# Substitutions in a nanobody designed against a Lentisphaeria dTTP/UTP pyrophosphatase

Target, a dTTP/UTP pyrophosphatase from Lentisphaeria: MILASASPRRADLLHRAGFRFEVLPASVEELPAVPGTAPDVALRNAERKADFMAASHPESTVIGADTVVELDGMILGKPADPDDALRILMLLSGKRHNVLTGVCIRNASRNIRIIFTDCTGVWFRPFDIDTAKLYMSRVNVLDKAGAYGIQEQGDMLVERIDGLFSNIVGLPVERVAESLRLIGEEPEESPHTNEKESAHE

Starting nanobody (VHH, 116 residues): EVQLQASGGGLVQAGGSLRLSCAASRSLTRILQSGWYRQAPGKQRELVASIFKKDNKKYPDSVKGRFAISRDNAENTVYLQMNSLKPEDTAVYYCNTVVFDEGEFWGQGTQVTVSS

Here is the predicted structure of the unmutated complex.
Amino acid sequence: MILASASPRRADLLHRAGFRFEVLPASVEELPAVPGTAPDVALRNAERKADFMAASHPESTVIGADTVVELDGMILGKPADPDDALRILMLLSGKRHNVLTGVCIRNASRNIRIIFTDCTGVWFRPFDIDTAKLYMSRVNVLDKAGAYGIQEQGDMLVERIDGLFSNIVGLPVERVAESLRLIGEEPEESPHTNEKESAHE
Amino acid sequence: EVQLQASGGGLVQAGGSLRLSCAASRSLTRILQSGWYRQAPGKQRELVASIFKKDNKKYPDSVKGRFAISRDNAENTVYLQMNSLKPEDTAVYYCNTVVFDEGEFWGQGTQVTVSS
Repeated sequence: MILASASPRRADLLHRAGFRFEVLPASVEELPAVPGTAPDVALRNAERKADFMAASHPESTVIGADTVVELDGMILGKPADPDDALRILMLLSGKRHNVLTGVCIRNASRNIRIIFTDCTGVWFRPFDIDTAKLYMSRVNVLDKAGAYGIQEQGDMLVERIDGLFSNIVGLPVERVAESLRLIGEEPEESPHTNEKESAHE
Repeated sequence: EVQLQASGGGLVQAGGSLRLSCAASRSLTRILQSGWYRQAPGKQRELVASIFKKDNKKYPDSVKGRFAISRDNAENTVYLQMNSLKPEDTAVYYCNTVVFDEGEFWGQGTQVTVSS
């Protein structure tokens, strides 16, 4: 099985779910971020990544994924600089935004194509500019779509979510695992839902 | 290392009730939210109840008025009271807790079977 993604977060999620796979990143040109197209962009990018890798590995099950952050139809990418990151955080402050992940599971020799988009709603606290600046001093925001990562100081920003947490991290692994089971791709070991955090015991 | 233990499932006739429990192996701090999900064979996992800070709660229309989520922080336990059960409620039920900086934890499923 192949993960067609360079994201270490997606690899970690899939490993914790008990799957074994190779990481073979797909270098494909992503679709433009046209307002109002976030679900389609995420899904089409996921398909392009999976199809690219499936062409050279027709016997393998290939997983492609793409994640976008969207506010009121506007796709929010990685900030260009710290001023842009601050602008993005203040745009999101006190509002609900969507995190969408497109998924494509492909096996060319078996004629398998499973596609779906998963969406998680994320509510931000109505934090002020000083809080946003403090967050930016603690977290590298420039490499993150939407200028934030929920796993890094997320309690400063996030009030609640509606949907899968794993989707915000980068892969709706619960849905991916079910889709893989339906095509006969079983985990080789029990899912690691409580993977060791020995420093806390 | 957090383990969530889901229990309280079983076989019940339509119109009956069940109470599911989800116990955490230790006290958890910085909880964002907890929830209950269900999955019928061949279907996607779906949310059936959420509990947030200040005991704010949400339910989908399919279970609203029949299901009630609650928690007992002293017992590290989240509950799902299921009333007026229907055959359509037959599924494996999973609990979930999201903890800032520790991530997401899932319980093992507990089977609920509602006979007609």

The site centers on target residues Q151 to S166, where the hydrophobic V158, I161, L164 and F165 lie among the charged D155, E159, R160 and D162. Target R125, the helix bearing E174 and a loop around E195 also belong to it.

In the starting design, the nanobody meets this surface through all three complementarity-determining regions (CDRs) and framework residues Q39 and W106. Numbering is sequential along each chain and follows no antibody scheme. All structures and changes in binding described here are computational predictions rather than experimental observations. Each variant is compared with the parent sequence, meaning the best design up to that point.

## E104N

E104N, in CDR3, outperforms the starting design in silico by a large margin. The original glutamate rests against target F165 and hydrogen-bonds to the backbone of S166, but places its negative charge near target E174. Asparagine keeps the F165 contact, adds one with target E195, and hydrogen-bonds to both E174 and E195.

A neutral amide probably turns repulsion into attraction among these acidic residues, although the pose also shifts, so the gain may not be purely local. E104N is carried forward.

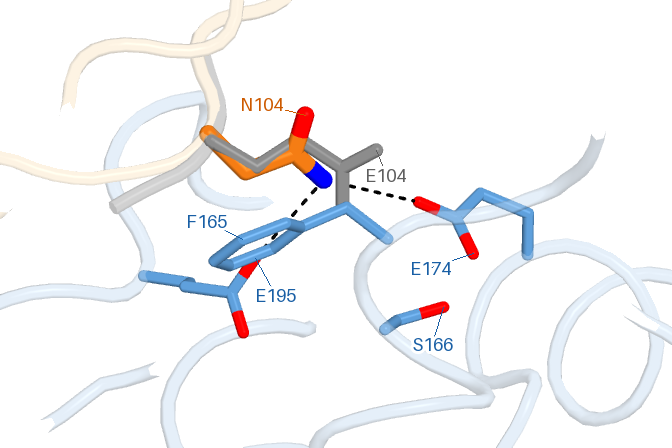
E104N with target F165, S166, E174 and E195, showing the old side chain in gray, the new one in orange and target residues in blue. Throughout, dashed lines are the polar contacts of just the one model drawn; the description keeps to bonds found in a majority of the models.

## Q33Y

The calculation strongly disfavors Q33Y, in CDR1. Binder Q33 lies against target I161 and hydrogen-bonds to the backbone of that strand residue. With tyrosine, the complex cannot be modelled reliably, so the new contacts are unknown. The bulky ring is probably unable to reproduce the amide's hydrogen bond in the same space.

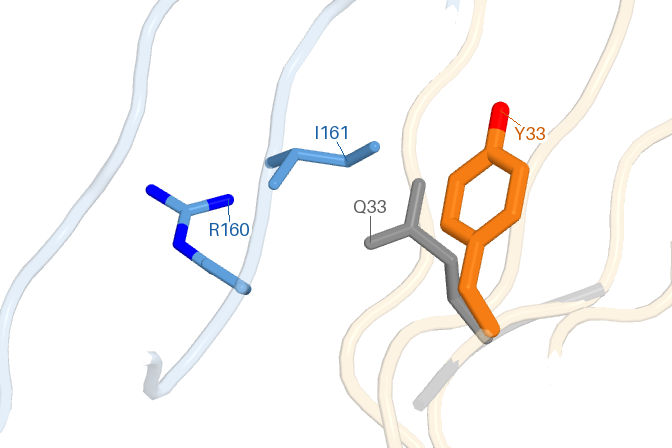
Q33Y laid onto the parent pose, with target R160 and I161.

## R26Y and E102Y

The variant combining R26Y in CDR1 with E102Y in CDR3 is inferior by the score. Position 26 has no persistent contact with the target as either residue. Binder E102 only grazes target K196 and E197, and Y102 is similarly marginal beside N194 and K196.

Elsewhere, binder D101 no longer sits near the like charge of target D155, which should if anything help. The contacts thus leave the decline unexplained, and neither substitution is kept.

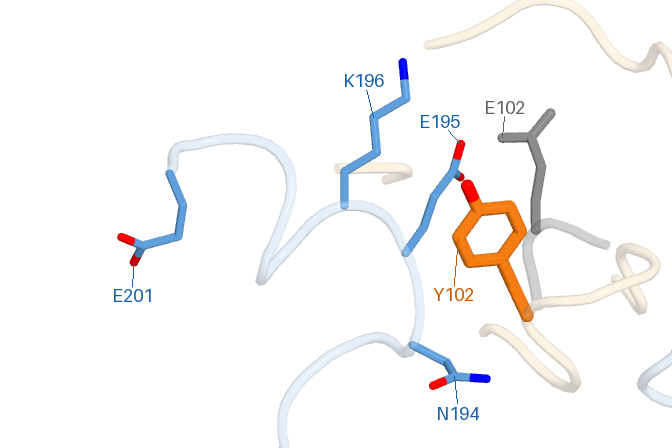
E102Y with target N194, E195, K196 and E201.

## V98E

V98E, in CDR3, underperforms severely in silico. The valine makes a nonpolar contact with target F165, whereas the glutamate variant has no dependable placement on the target. A likely cause is the cost of removing water from a carboxylate to set it against an aromatic ring.

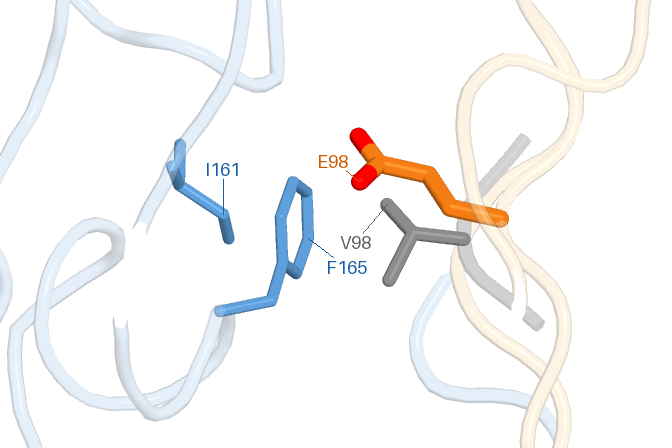
V98E superimposed on the parent pose, with target I161 and F165.

## E102Y

On its own, E102Y is about level with the parent sequence by the score. The glutamate's faint contacts with target K196 and E197 disappear, and the tyrosine forms no lasting ones, as expected of a peripheral position. The substitution is not adopted. This result suggests that the earlier double variant suffers from R26Y or from the combination.

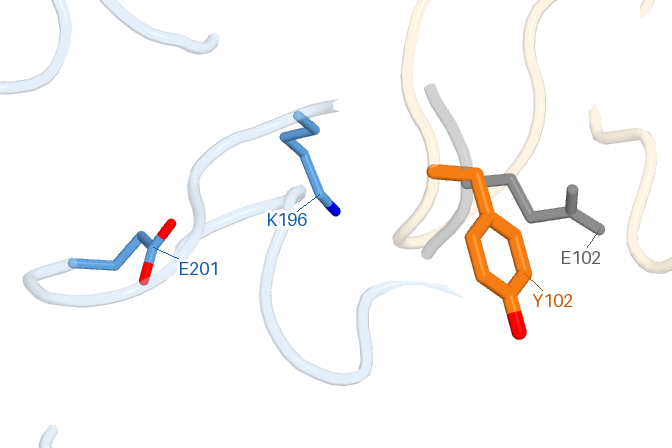
E102Y with target K196 and E201.

## V98I

V98I is favored by the calculation. Where valine touches only target F165, isoleucine reaches both F165 and I161. It retains valine's branched, nonpolar character and adds one carbon, which plausibly fills the space over this hydrophobic patch more completely. V98I joins E104N in the parent sequence.

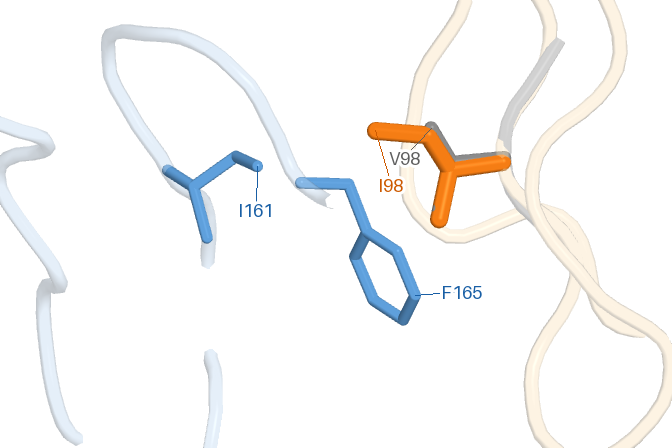
V98I with target I161 and F165.

## R30K and K53R

Together, R30K in CDR1 and K53R in CDR2 outperform the parent sequence in silico. Lysine at position 30 preserves the salt bridge that arginine makes with target D155. Arginine at position 53 remains near the like charge of target R125, but gains a contact with target E159.

That added contact with an acidic residue could account for the improvement, though neither substitution is tested alone. Both are carried forward.

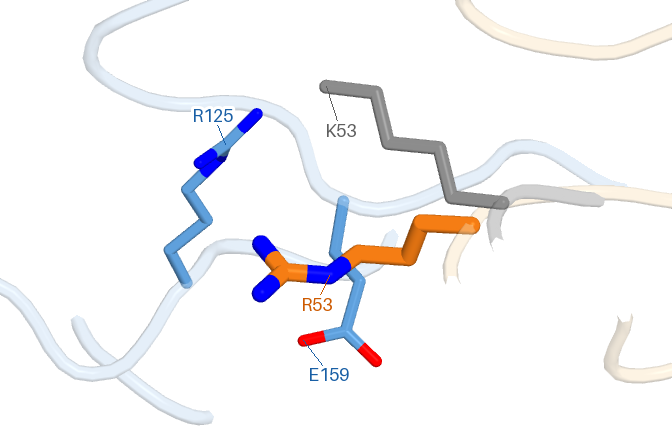
K53R with target R125 and E159.

## Q33Y in the updated parent sequence

With V98I, R30K and K53R now present, Q33Y is again far inferior by the score. The parent's glutamine still contacts target I161 and bonds to its backbone, and the tyrosine variant again yields no trustworthy pose. The same result in two backgrounds points to a local requirement at position 33.

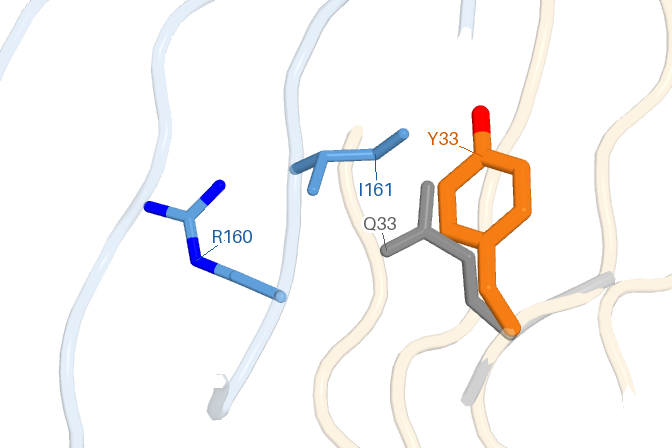
Q33Y laid onto the updated parent pose, with target R160 and I161.

## F52L

F52L, in CDR2, is disfavored by the calculation. Both phenylalanine and leucine lie against target R160, but the neighboring binder residue R53 loses its contact with target E159. A flat aromatic ring may suit the arginine side chain better than leucine does, and may also help position R53. The parent sequence keeps F52.

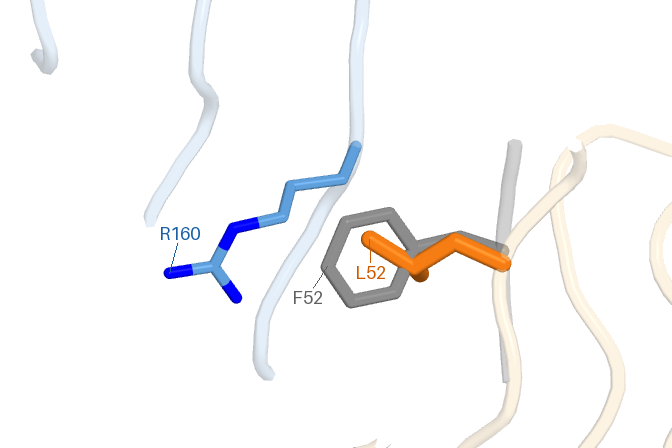
F52L with target R160.

## F52K and I98L

Pairing F52K with I98L gives a variant that greatly underperforms in silico. In the parent, F52 meets target R160 and I98 spans target I161 and F165; the variant cannot be placed with confidence.

Lysine would bring a positive charge beside R160, and leucine branches differently from isoleucine, which could spoil the fit. Either or both may be responsible, and neither is retained.

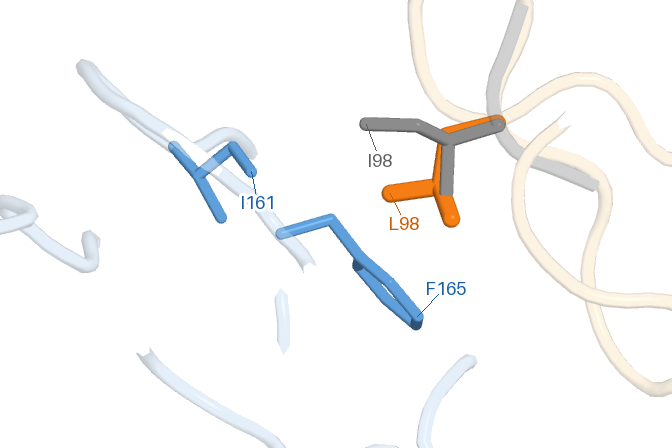
I98L superimposed on the parent pose, with target I161 and F165.

## I98N

I98N is heavily disfavored by the calculation. It puts a polar amide where isoleucine covers target I161 and F165, and no reliable complex emerges. Since neutral asparagine fares poorly here, as glutamate does, the difficulty appears to extend beyond charge to polarity in general.

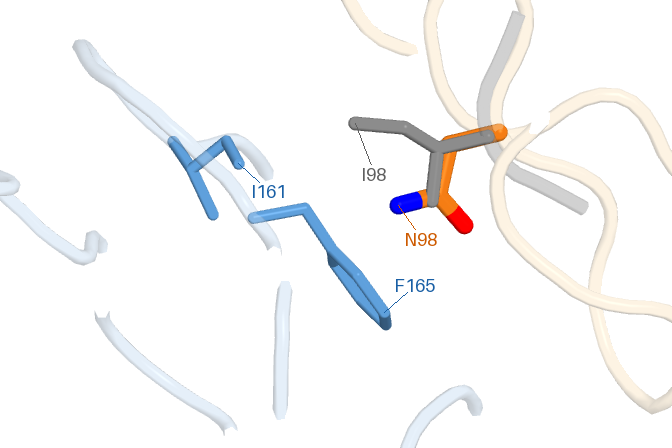
I98N laid onto the parent pose, with target I161 and F165.

## N56Q

By the score, N56Q in CDR2 is superior to the parent sequence. Neither amide contacts the target consistently, and the differences appear at nearby binder residues. R53 gains a hydrogen bond to the backbone of target V158, while K58 is no longer close to the like charge of target R160.

The benefit therefore seems indirect, perhaps arising from a small rearrangement of CDR2. N56Q is carried forward.

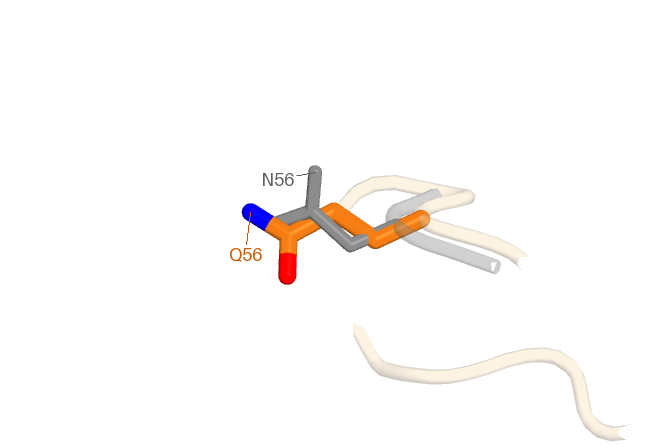
N56Q, with no target residue near enough to be drawn.

## V99N

V99N, in CDR3, underperforms in silico. Position 99 has no stable target contact before or after the substitution. However, binder D101 loses a hydrogen bond to the backbone of target Q153, and binder N104 gives up its packing against target E195 while gaining a hydrogen bond to E174. Valine may help hold CDR3 in a shape that suits the site, and it stays in the parent sequence.

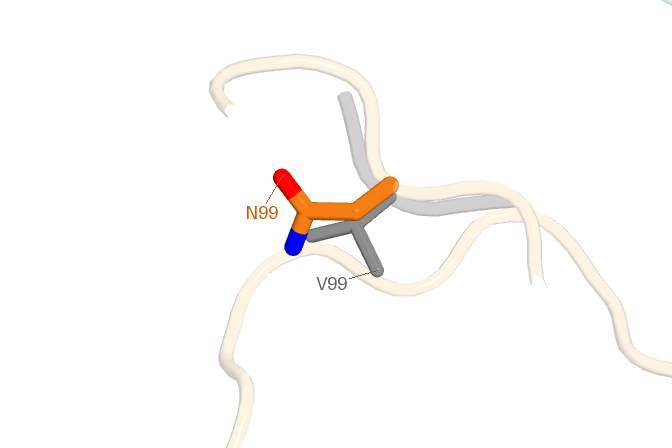
V99N, with no target residue within drawing distance.

## Q33L

The score places Q33L far below the parent sequence. Leucine is close to glutamine in size, but its side chain cannot hydrogen-bond to the backbone of target I161, and the variant's pose is too uncertain to interpret. Taken with Q33Y, this suggests that the position depends on a well-placed amide and that excess bulk is not the only concern.

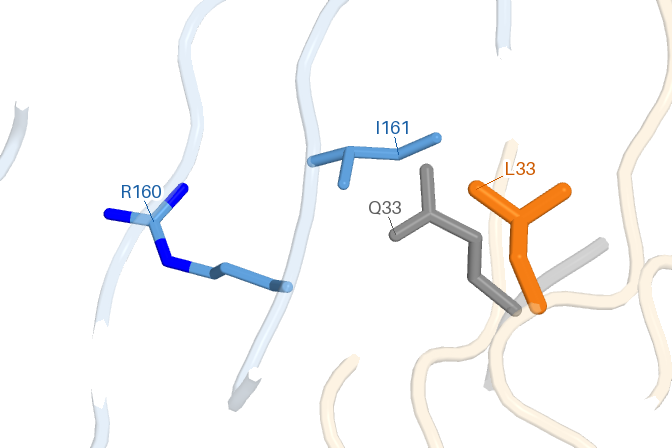
Q33L superimposed on the parent pose, with target R160 and I161.

## D101V

The calculation disfavors D101V, in CDR3, by a wide margin. The aspartate sits near the like charge of target D155 but also hydrogen-bonds to the backbone of target Q153. Valine keeps no regular contact with the target. The pose shifts, and binder N104 again trades packing against target E195 for a hydrogen bond to E174.

The backbone bond, and the loop arrangement that accompanies it, appear to be worth more than relief from the repulsion. D101 is retained.

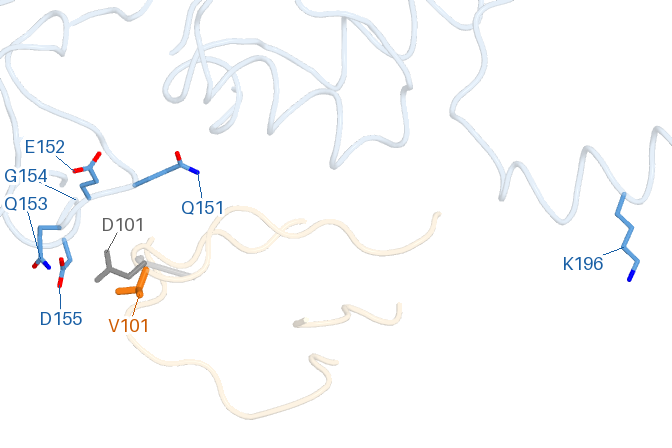
D101V with target Q151, E152, Q153, G154, D155 and K196.

## The resulting design and what the target favors

The best design carries R30K, K53R, N56Q, V98I and E104N: EVQLQASGGGLVQAGGSLRLSCAASRSLTKILQSGWYRQAPGKQRELVASIFRKDQKKYPDSVKGRFAISRDNAENTVYLQMNSLKPEDTAVYYCNTIVFDEGNFWGQGTQVTVSS

It far outperforms the starting design in silico, and its interface is predicted with confidence. In this model, binder R53 forms a salt bridge with target E159 and hydrogen-bonds to the backbone of V158 and E159, while binder K58 pairs with target D162.

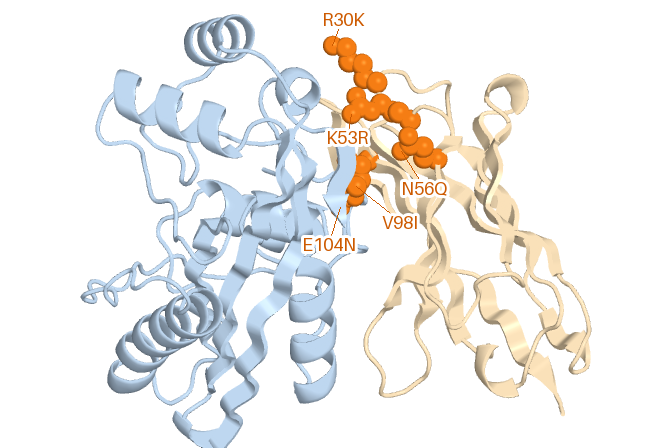
The final complex, with the target in pale blue, the binder in pale orange and side chains that differ from the start as orange spheres.

The predictions favor a binder that covers target I161 and F165 with a branched hydrophobic side chain at position 98, preferably isoleucine, and reaches the I161 backbone with glutamine at position 33. Phenylalanine is preferred to leucine at position 52, against target R160. Binder L32, F100 and W106 add packing around target V158 and L164, although these positions are untested.

Around this core, the predictions favor a neutral amide at position 104, near target E174 and E195, and aspartate at position 101, bonded to the backbone of target Q153. Basic binder residues face target D155 and E159, with K30 and R53 favored as a pair. Binder Q56 and V99 are also preferred, possibly because they shape their loops.

The changes to avoid, by these calculations, are polar or charged residues at position 98, tyrosine or leucine at position 33, and a return to glutamate at position 104. A nearby like charge is not sufficient reason to replace a residue: the favored E104N supplies new hydrogen bonds, whereas the disfavored D101V leaves its position with none.